The target is an FHA domain-containing protein from a Verrucomicrobiales bacterium.

Target sequence: MFFLCIYKGKERMIEVERRQIIIGRPSSSLGHPDLNLQPDKNVSRRHARIFLKDGCYWIEDLGSRLGVLVNGLRVKDPRRVTFGDRILIGRTEVRMVSTELQK

Starting antibody Fv, with heavy (HC) and light (LC) chains each numbered sequentially: VH: QVQLVQSGAEVKKPGSSVKVSCRASGGTFSDYAFSWVRQAPGQGLEWMGGIDLEYGTIHYAQKFQGRVTITADASTSTAYMELSSLRSEDTAVYYCARGGAEYYTGGRRGGSSLSYWGQGTLVTVSS VL: AIRMTQSPSSVSASVGDRVTITCRASQSIKIFVAWYQQKPGKAPKLLIYSALLLESGVPSRFSGSGSGTDFTLTISSLQPEDFATYYCQQAFSYPITFGPGTKVDIK

All structures and changes in binding described here are computed predictions, not measurements.

In trial 1, the predicted effect of HC Asp31Glu + HC Thr105Ile + HC Gly107Asn + LC Leu52Asn on binding is positive. HC Asn107 rests against target His32 and hydrogen-bonds to target Asn36, where glycine had no lasting contact. HC Ile105 gives up threonine's hydrogen bond to target Glu15, but neighbouring HC Gly106 gains a backbone bond to that residue. HC position 31 keeps its backbone bond to target Lys10, while LC position 52 leaves target Gln102 and only grazes Leu101. The gains in CDR-H3 plausibly outweigh the losses, and this variant becomes the parent sequence.

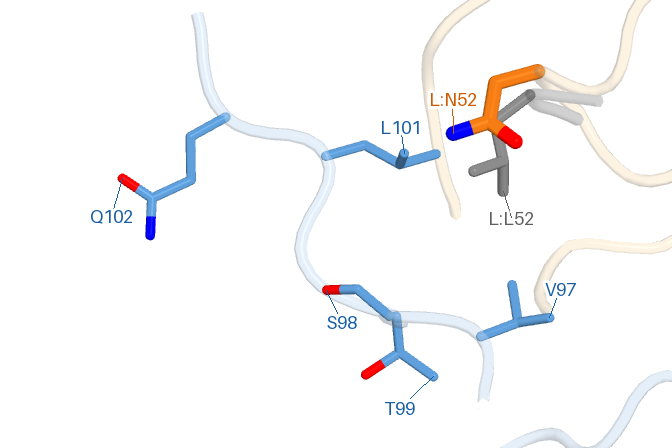
LC Leu52Asn, with the old side chain in gray, the new one in orange, and target Val97, Ser98, Thr99, Leu101 and Gln102 in blue. These views use one predicted model apiece and draw its polar contacts as dashes; the description keeps to bonds found in a majority of the models.

With HC Tyr32Lys + HC Tyr104Arg + HC Gly106Ser + LC Leu53Phe in trial 2, affinity is expected to decrease sharply. No reliable pose emerges, so only the old contacts offer clues. HC Tyr32 lies against target Lys10, and HC Tyr104 against target Arg12 and Ile14, so both replacements may bring like charges together.

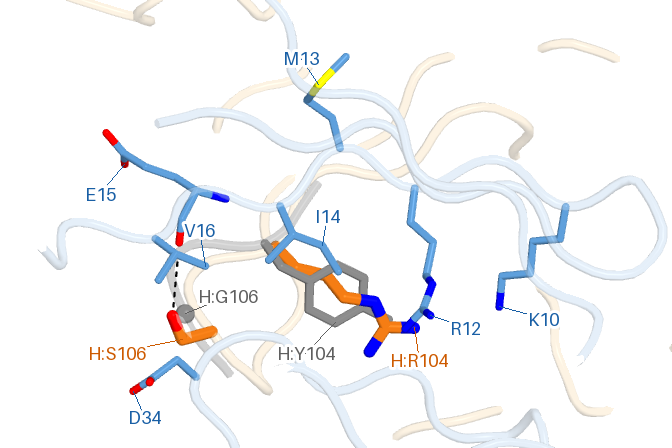
HC Tyr104Arg + HC Gly106Ser beside target Arg12, Met13, Ile14 and Glu15.

Trial 3 modifies the binder through HC Tyr103Leu + LC Ile31Val, and its predicted affinity falls steeply. In the parent sequence both residues touch target Met13, and LC Ile31 also meets target Phe2. Smaller side chains may leave this hydrophobic patch poorly covered, though the variant cannot be placed with confidence.

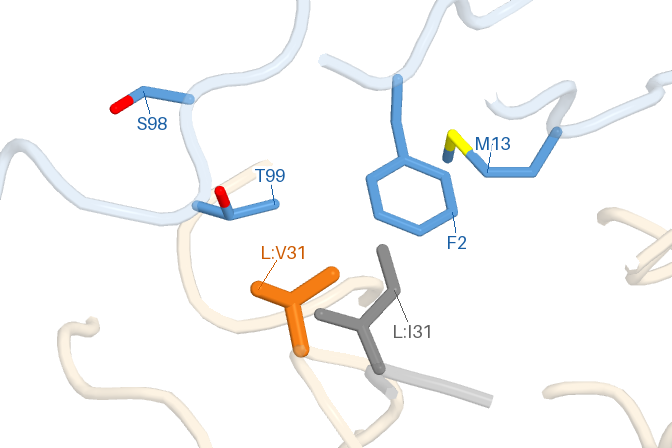
LC Ile31Val near target Phe2, Met13, Ser98 and Thr99.

In trial 4, the modelled effect of HC Ala101Ser + HC Tyr103Arg + HC Gly106Ser + LC Tyr49Phe on binding is strongly negative. The new geometry is uncertain. Arginine puts a charge where HC Tyr103 covered nonpolar target Met13, and LC Phe49 lacks the hydroxyl for tyrosine's hydrogen bond to target Glu11. Either could contribute.

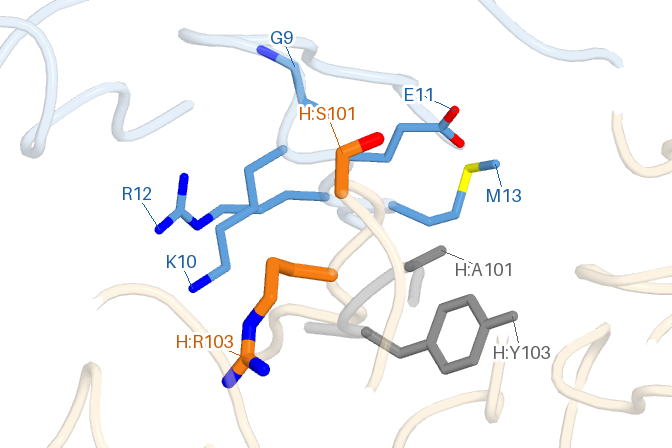
HC Tyr103Arg + HC Ala101Ser, laid onto the pose of the parent sequence, with target Gly9 through Met13.

Given HC Tyr32Pro + HC Tyr103Gln + HC Gly106Asp + LC Ile31Met in trial 5, affinity is predicted to decrease greatly. There is no dependable model of this complex. The binder rings that met target Lys10 and Met13 are gone, and HC Asp106 brings bulk and negative charge to where glycine paired with the backbone of target Glu15, probably a poor match.

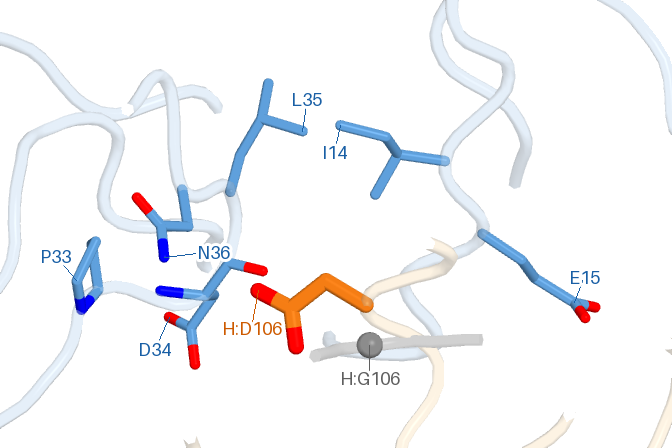
HC Gly106Asp with target Ile14, Glu15 and Pro33 through Asn36.

It is through HC Glu102Pro + HC Tyr104Glu + HC Gly106Pro + HC Asn107Gly that trial 6 alters the binder, and its computed affinity falls a long way. Proline has no amide hydrogen to donate, which may explain why HC positions 102 and 106 lose their backbone bonds to target Glu11 and Glu15. The salt bridge from HC Glu102 to target Lys10 also disappears, as do the contacts with target His32 and Asn36. A new salt bridge from HC Glu104 to target Arg12 evidently cannot compensate.

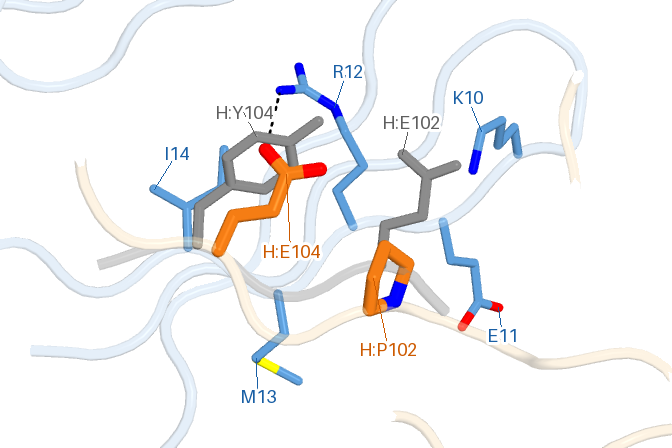
HC Tyr104Glu + HC Glu102Pro along target Lys10 through Ile14.

In trial 7, the predicted effect of HC Glu31Asp + HC Ala101Val + HC Ser112Thr + HC Ser113Thr on binding is positive. The branched HC Val101 sits against target Glu11, which alanine hardly reached, and HC Asn107 adds a hydrogen bond to target His32. HC Asp31 retains the backbone bond to target Lys10, and neither threonine engages the target. Better filling at position 101 is a plausible cause, even though HC Tyr32 and LC Phe32 loosen from target Lys10 and Met13, and LC Tyr49 loses its hydrogen bond to target Glu11. All four replacements enter the parent sequence.

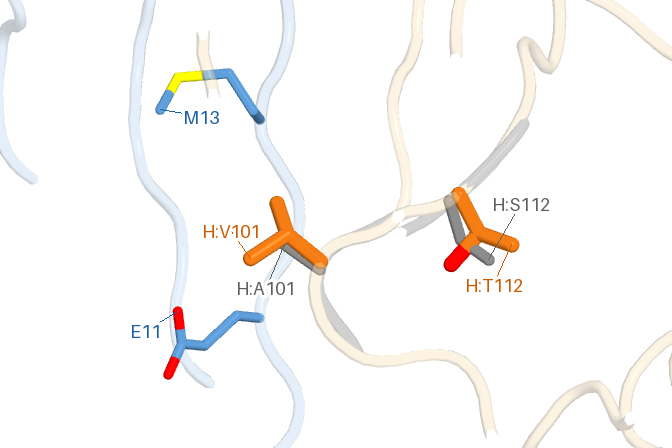
HC Ala101Val + HC Ser112Thr, shown with target Glu11 and Met13.

With HC Tyr55Arg + HC Val101Tyr + HC Glu102Lys + HC Tyr103Phe in trial 8, affinity is expected to decrease markedly. The charge reversal at HC position 102 would turn a salt bridge with target Lys10 into repulsion, and tyrosine may be too large for valine's place beside target Glu11. Without a trustworthy pose, both remain conjecture.

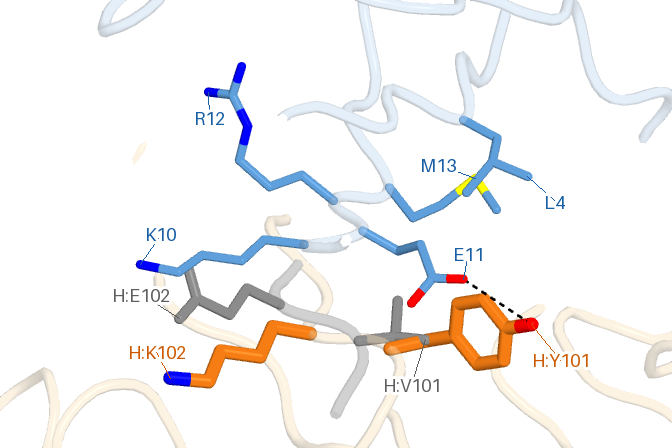
HC Glu102Lys + HC Val101Tyr near target Leu4 and Lys10 through Met13.

Trial 9 changes the binder through HC Asp31Asn + HC Val101Ser + HC Glu102Gln + HC Tyr103Ile, and its modelled affinity falls sharply. HC Gln102 preserves the backbone bonds to target Glu11 and Met13 but loses the salt bridge and packing with Lys10, suggesting that backbone pairing alone is insufficient. HC Ser101 only brushes the target, and HC Asn107 loses its hydrogen bonds, while HC Ile103 still covers target Met13.

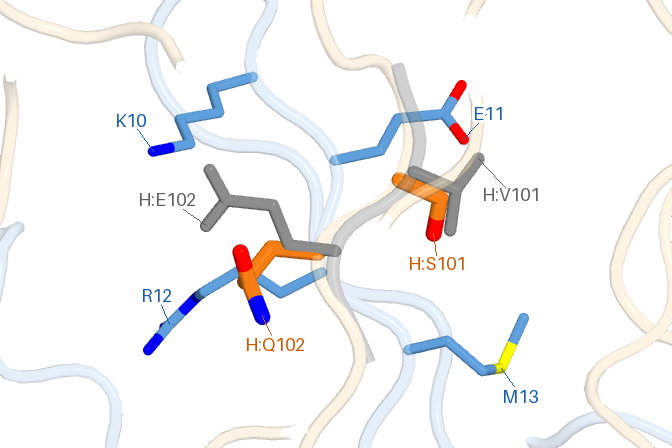
HC Glu102Gln + HC Val101Ser beside target Lys10 through Met13.

In trial 10, the computed effect of HC Asp31Tyr + HC Tyr32Asp + HC Tyr103Leu + LC Leu53Ile on binding is strongly negative. HC position 31 no longer makes its backbone bond to target Lys10. HC Leu103 scarcely reaches target Met13, LC Ile53 loses an already faint contact there, and HC Asn107 drops its hydrogen bond to target His32. The interface seems to loosen in several places at once.

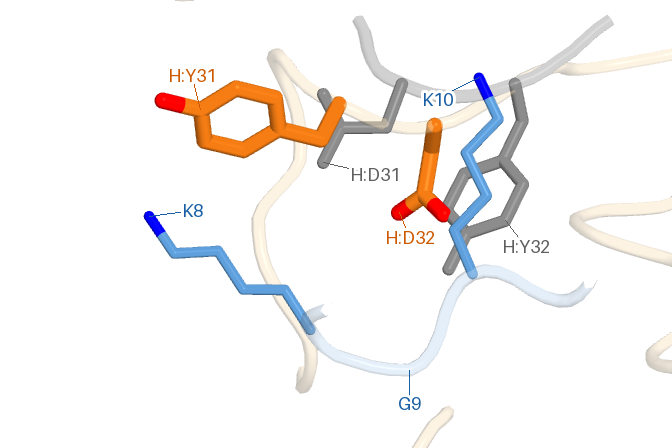
HC Asp31Tyr + HC Tyr32Asp by target Lys8, Gly9 and Lys10.

In the event of HC Tyr55Phe + HC Gly100Trp, as in trial 11, affinity is predicted to decrease greatly. HC position 55 has no steady target contact either way. HC Trp100 leans on target Gly9, whereas glycine only grazed Glu11. LC Tyr49 regains its hydrogen bond to target Glu11 as HC Asn107 loses the one to target His32. These contacts do not explain so large a drop, though tryptophan may strain the loop.

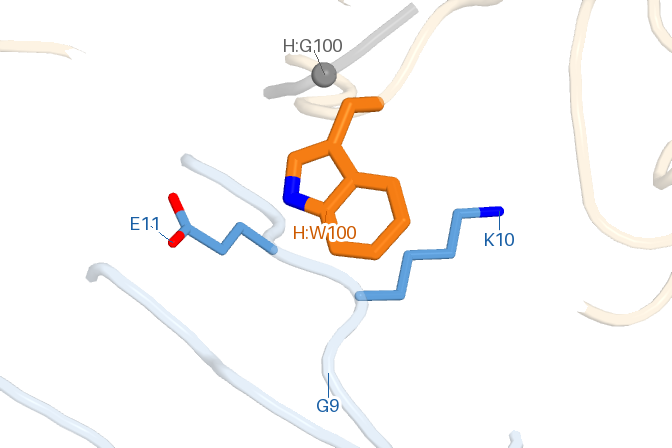
HC Gly100Trp with target Gly9, Lys10 and Glu11.

Trial 12 modifies the binder through HC Tyr104Phe + LC Ser50Lys, and its predicted affinity falls steeply. HC Phe104 keeps tyrosine's packing and backbone bonds, and LC Lys50 meets target Met13 more fully than serine did. Only the hydrogen bond from HC Asn107 to target His32 is lost, so the cause is unclear. A charge beside the hydrophobic patch and the missing hydroxyl are both candidates.

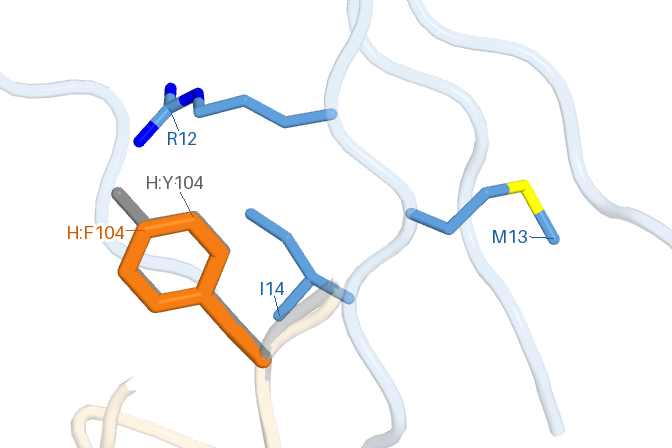
HC Tyr104Phe beside target Arg12, Met13 and Ile14.

In trial 13, the modelled effect of HC Ile58Thr + HC Gly110Leu on binding is positive. Neither position has a lasting target contact before or after, so any benefit is presumably indirect, perhaps through loop shape. The hydrogen bond from HC Asn107 to target His32 is lost here too, which argues against blaming it for earlier declines. Both replacements join the parent sequence.

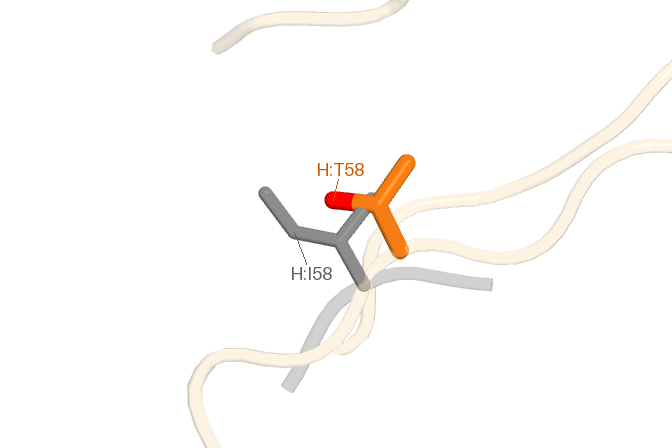
HC Ile58Thr, with no target residue near enough to be drawn.

With HC Gly100Glu + HC Ile105Thr + LC Lys30Arg + LC Asn52Ser in trial 14, affinity is expected to decrease sharply. In the current parent sequence, LC Asn52 rests on target Thr99 and hydrogen-bonds to its backbone, and the shorter serine does neither. HC Glu100 also puts an acid near target Glu11. These changes may outweigh the hydrogen bonds gained from HC Thr105 to target Glu15 and from HC Asn107 to the backbone of target Pro33. LC Arg30 keeps lysine's salt bridge to target Glu15.

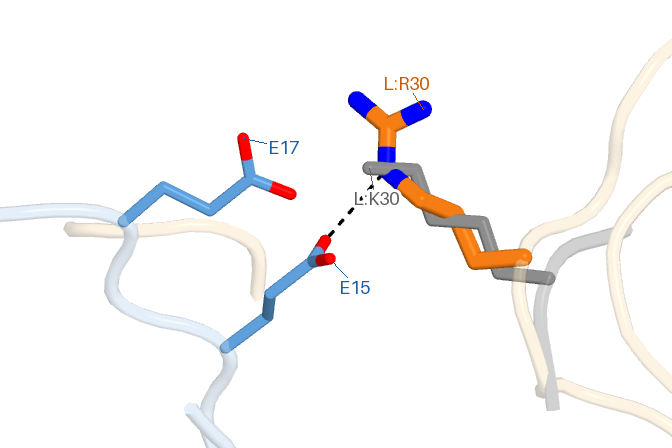
LC Lys30Arg near target Glu15 and Glu17.

It is through HC Glu54Gln + HC Tyr103Lys + HC Tyr104Phe + HC Asn107Asp that trial 15 alters the binder, and its computed affinity falls far. No convincing pose is found. Likely costs include neutralising HC Glu54, a salt-bridge partner of target Lys10, and exchanging the ring over target Met13 for a charged chain.

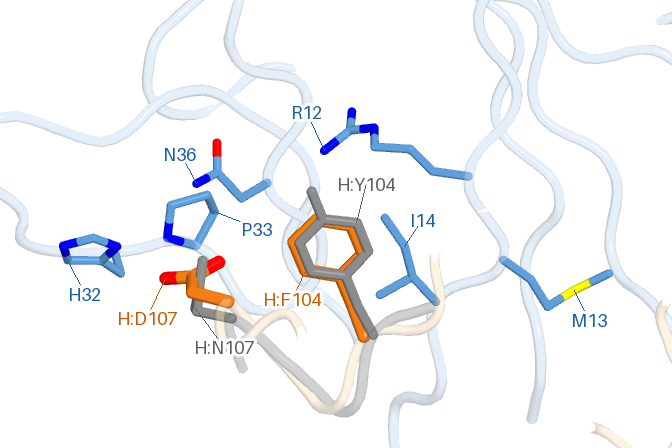
HC Tyr104Phe + HC Asn107Asp with target Arg12 through Ile14, His32, Pro33 and Asn36.

In trial 16, the predicted effect of HC Ile105Tyr + HC Asn107Lys + LC Lys30Arg + LC Leu53Phe on binding is strongly negative. HC Tyr105 and LC Arg30 both gain polar contacts with target Glu17, and LC Phe53 settles against target Val97. However, LC Arg30 no longer packs against target Glu15, and HC Lys107 keeps target His32 but loses the hydrogen bond to Asn36. That bond may matter, though the contacts do not clearly account for the size of the decline.

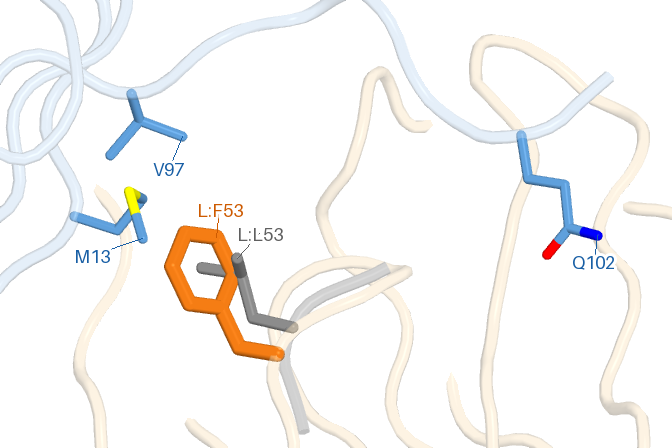
LC Leu53Phe near target Met13, Val97 and Gln102.

Given HC Val101Ala + HC Asn107Gly + HC Leu110Gly + LC Asn52Leu in trial 17, affinity is predicted to decrease greatly. These returns to starting residues weaken the contact with target Glu11, remove those with His32 and Asn36, and trade the bond to target Thr99 for packing against Val97. HC Gly106 also loses its backbone bond to target Glu15. The result supports the earlier replacements as a group, without singling one out.

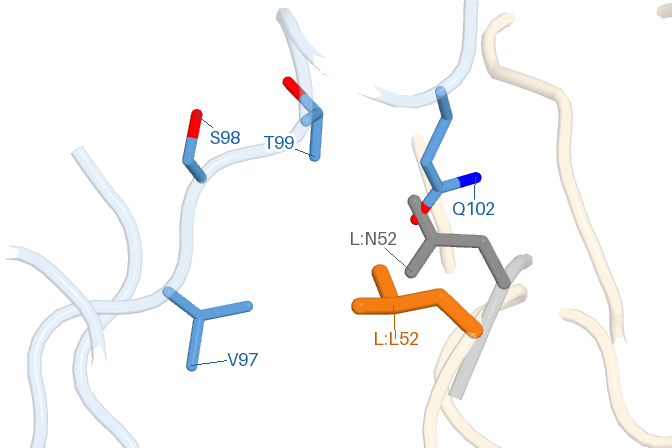
LC Asn52Leu beside target Val97, Ser98, Thr99 and Gln102.

The best design overall is the parent sequence from trial 13: VH: QVQLVQSGAEVKKPGSSVKVSCRASGGTFSDYAFSWVRQAPGQGLEWMGGIDLEYGTTHYAQKFQGRVTITADASTSTAYMELSSLRSEDTAVYYCARGGVEYYIGNRRLGTTLSYWGQGTLVTVSS VL: AIRMTQSPSSVSASVGDRVTITCRASQSIKIFVAWYQQKPGKAPKLLIYSANLLESGVPSRFSGSGSGTDFTLTISSLQPEDFATYYCQQAFSYPITFGPGTKVDIK

It differs from the start by HC Ile58Thr + HC Ala101Val + HC Thr105Ile + HC Gly107Asn + HC Gly110Leu + HC Ser112Thr + HC Ser113Thr + LC Leu52Asn. Its predicted binding is far better, and its interface is modelled with confidence.

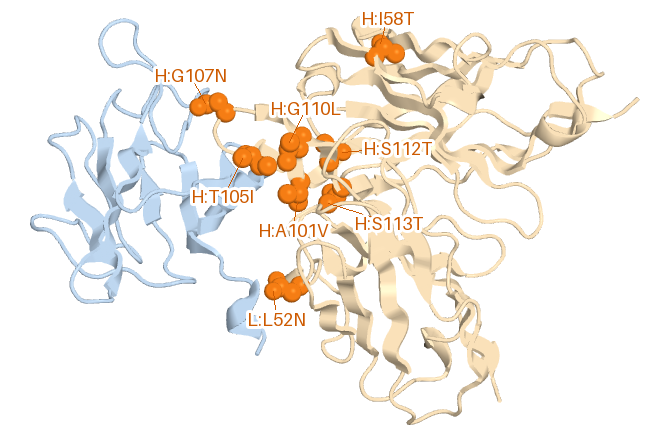
The whole final complex, with the target in pale blue, the binder in pale orange and the side chains that differ from the start as orange spheres.

The predictions favor a binder whose CDR-H3 pairs with the target strand from Glu11 to Glu15 through the backbones of HC Glu102, Tyr104 and Gly106. They favor acids at HC 54 and 102 facing target Lys10, which the HC Asp31 backbone also holds, and a compact hydrophobic residue at HC 101 against target Glu11. Tyrosine is preferred at HC 103 over target Met13 and at HC 104 over target Arg12 and Ile14. At the edges, asparagine suits HC 107, reaching target His32 and Asn36, and LC 52, reaching target Thr99. LC Lys30 pairs with target Glu15, and the hydrophobic LC Ile31 and Phe32 cover target Phe2.

The predictions disfavor removing the charge at HC 102, replacing HC Tyr103, Tyr104, Gly100 or Gly106, putting proline in the paired strand, and placing positive charge beside target Lys10 or Met13. Since every trial combines replacements, each of these preferences is inferred from groups of changes.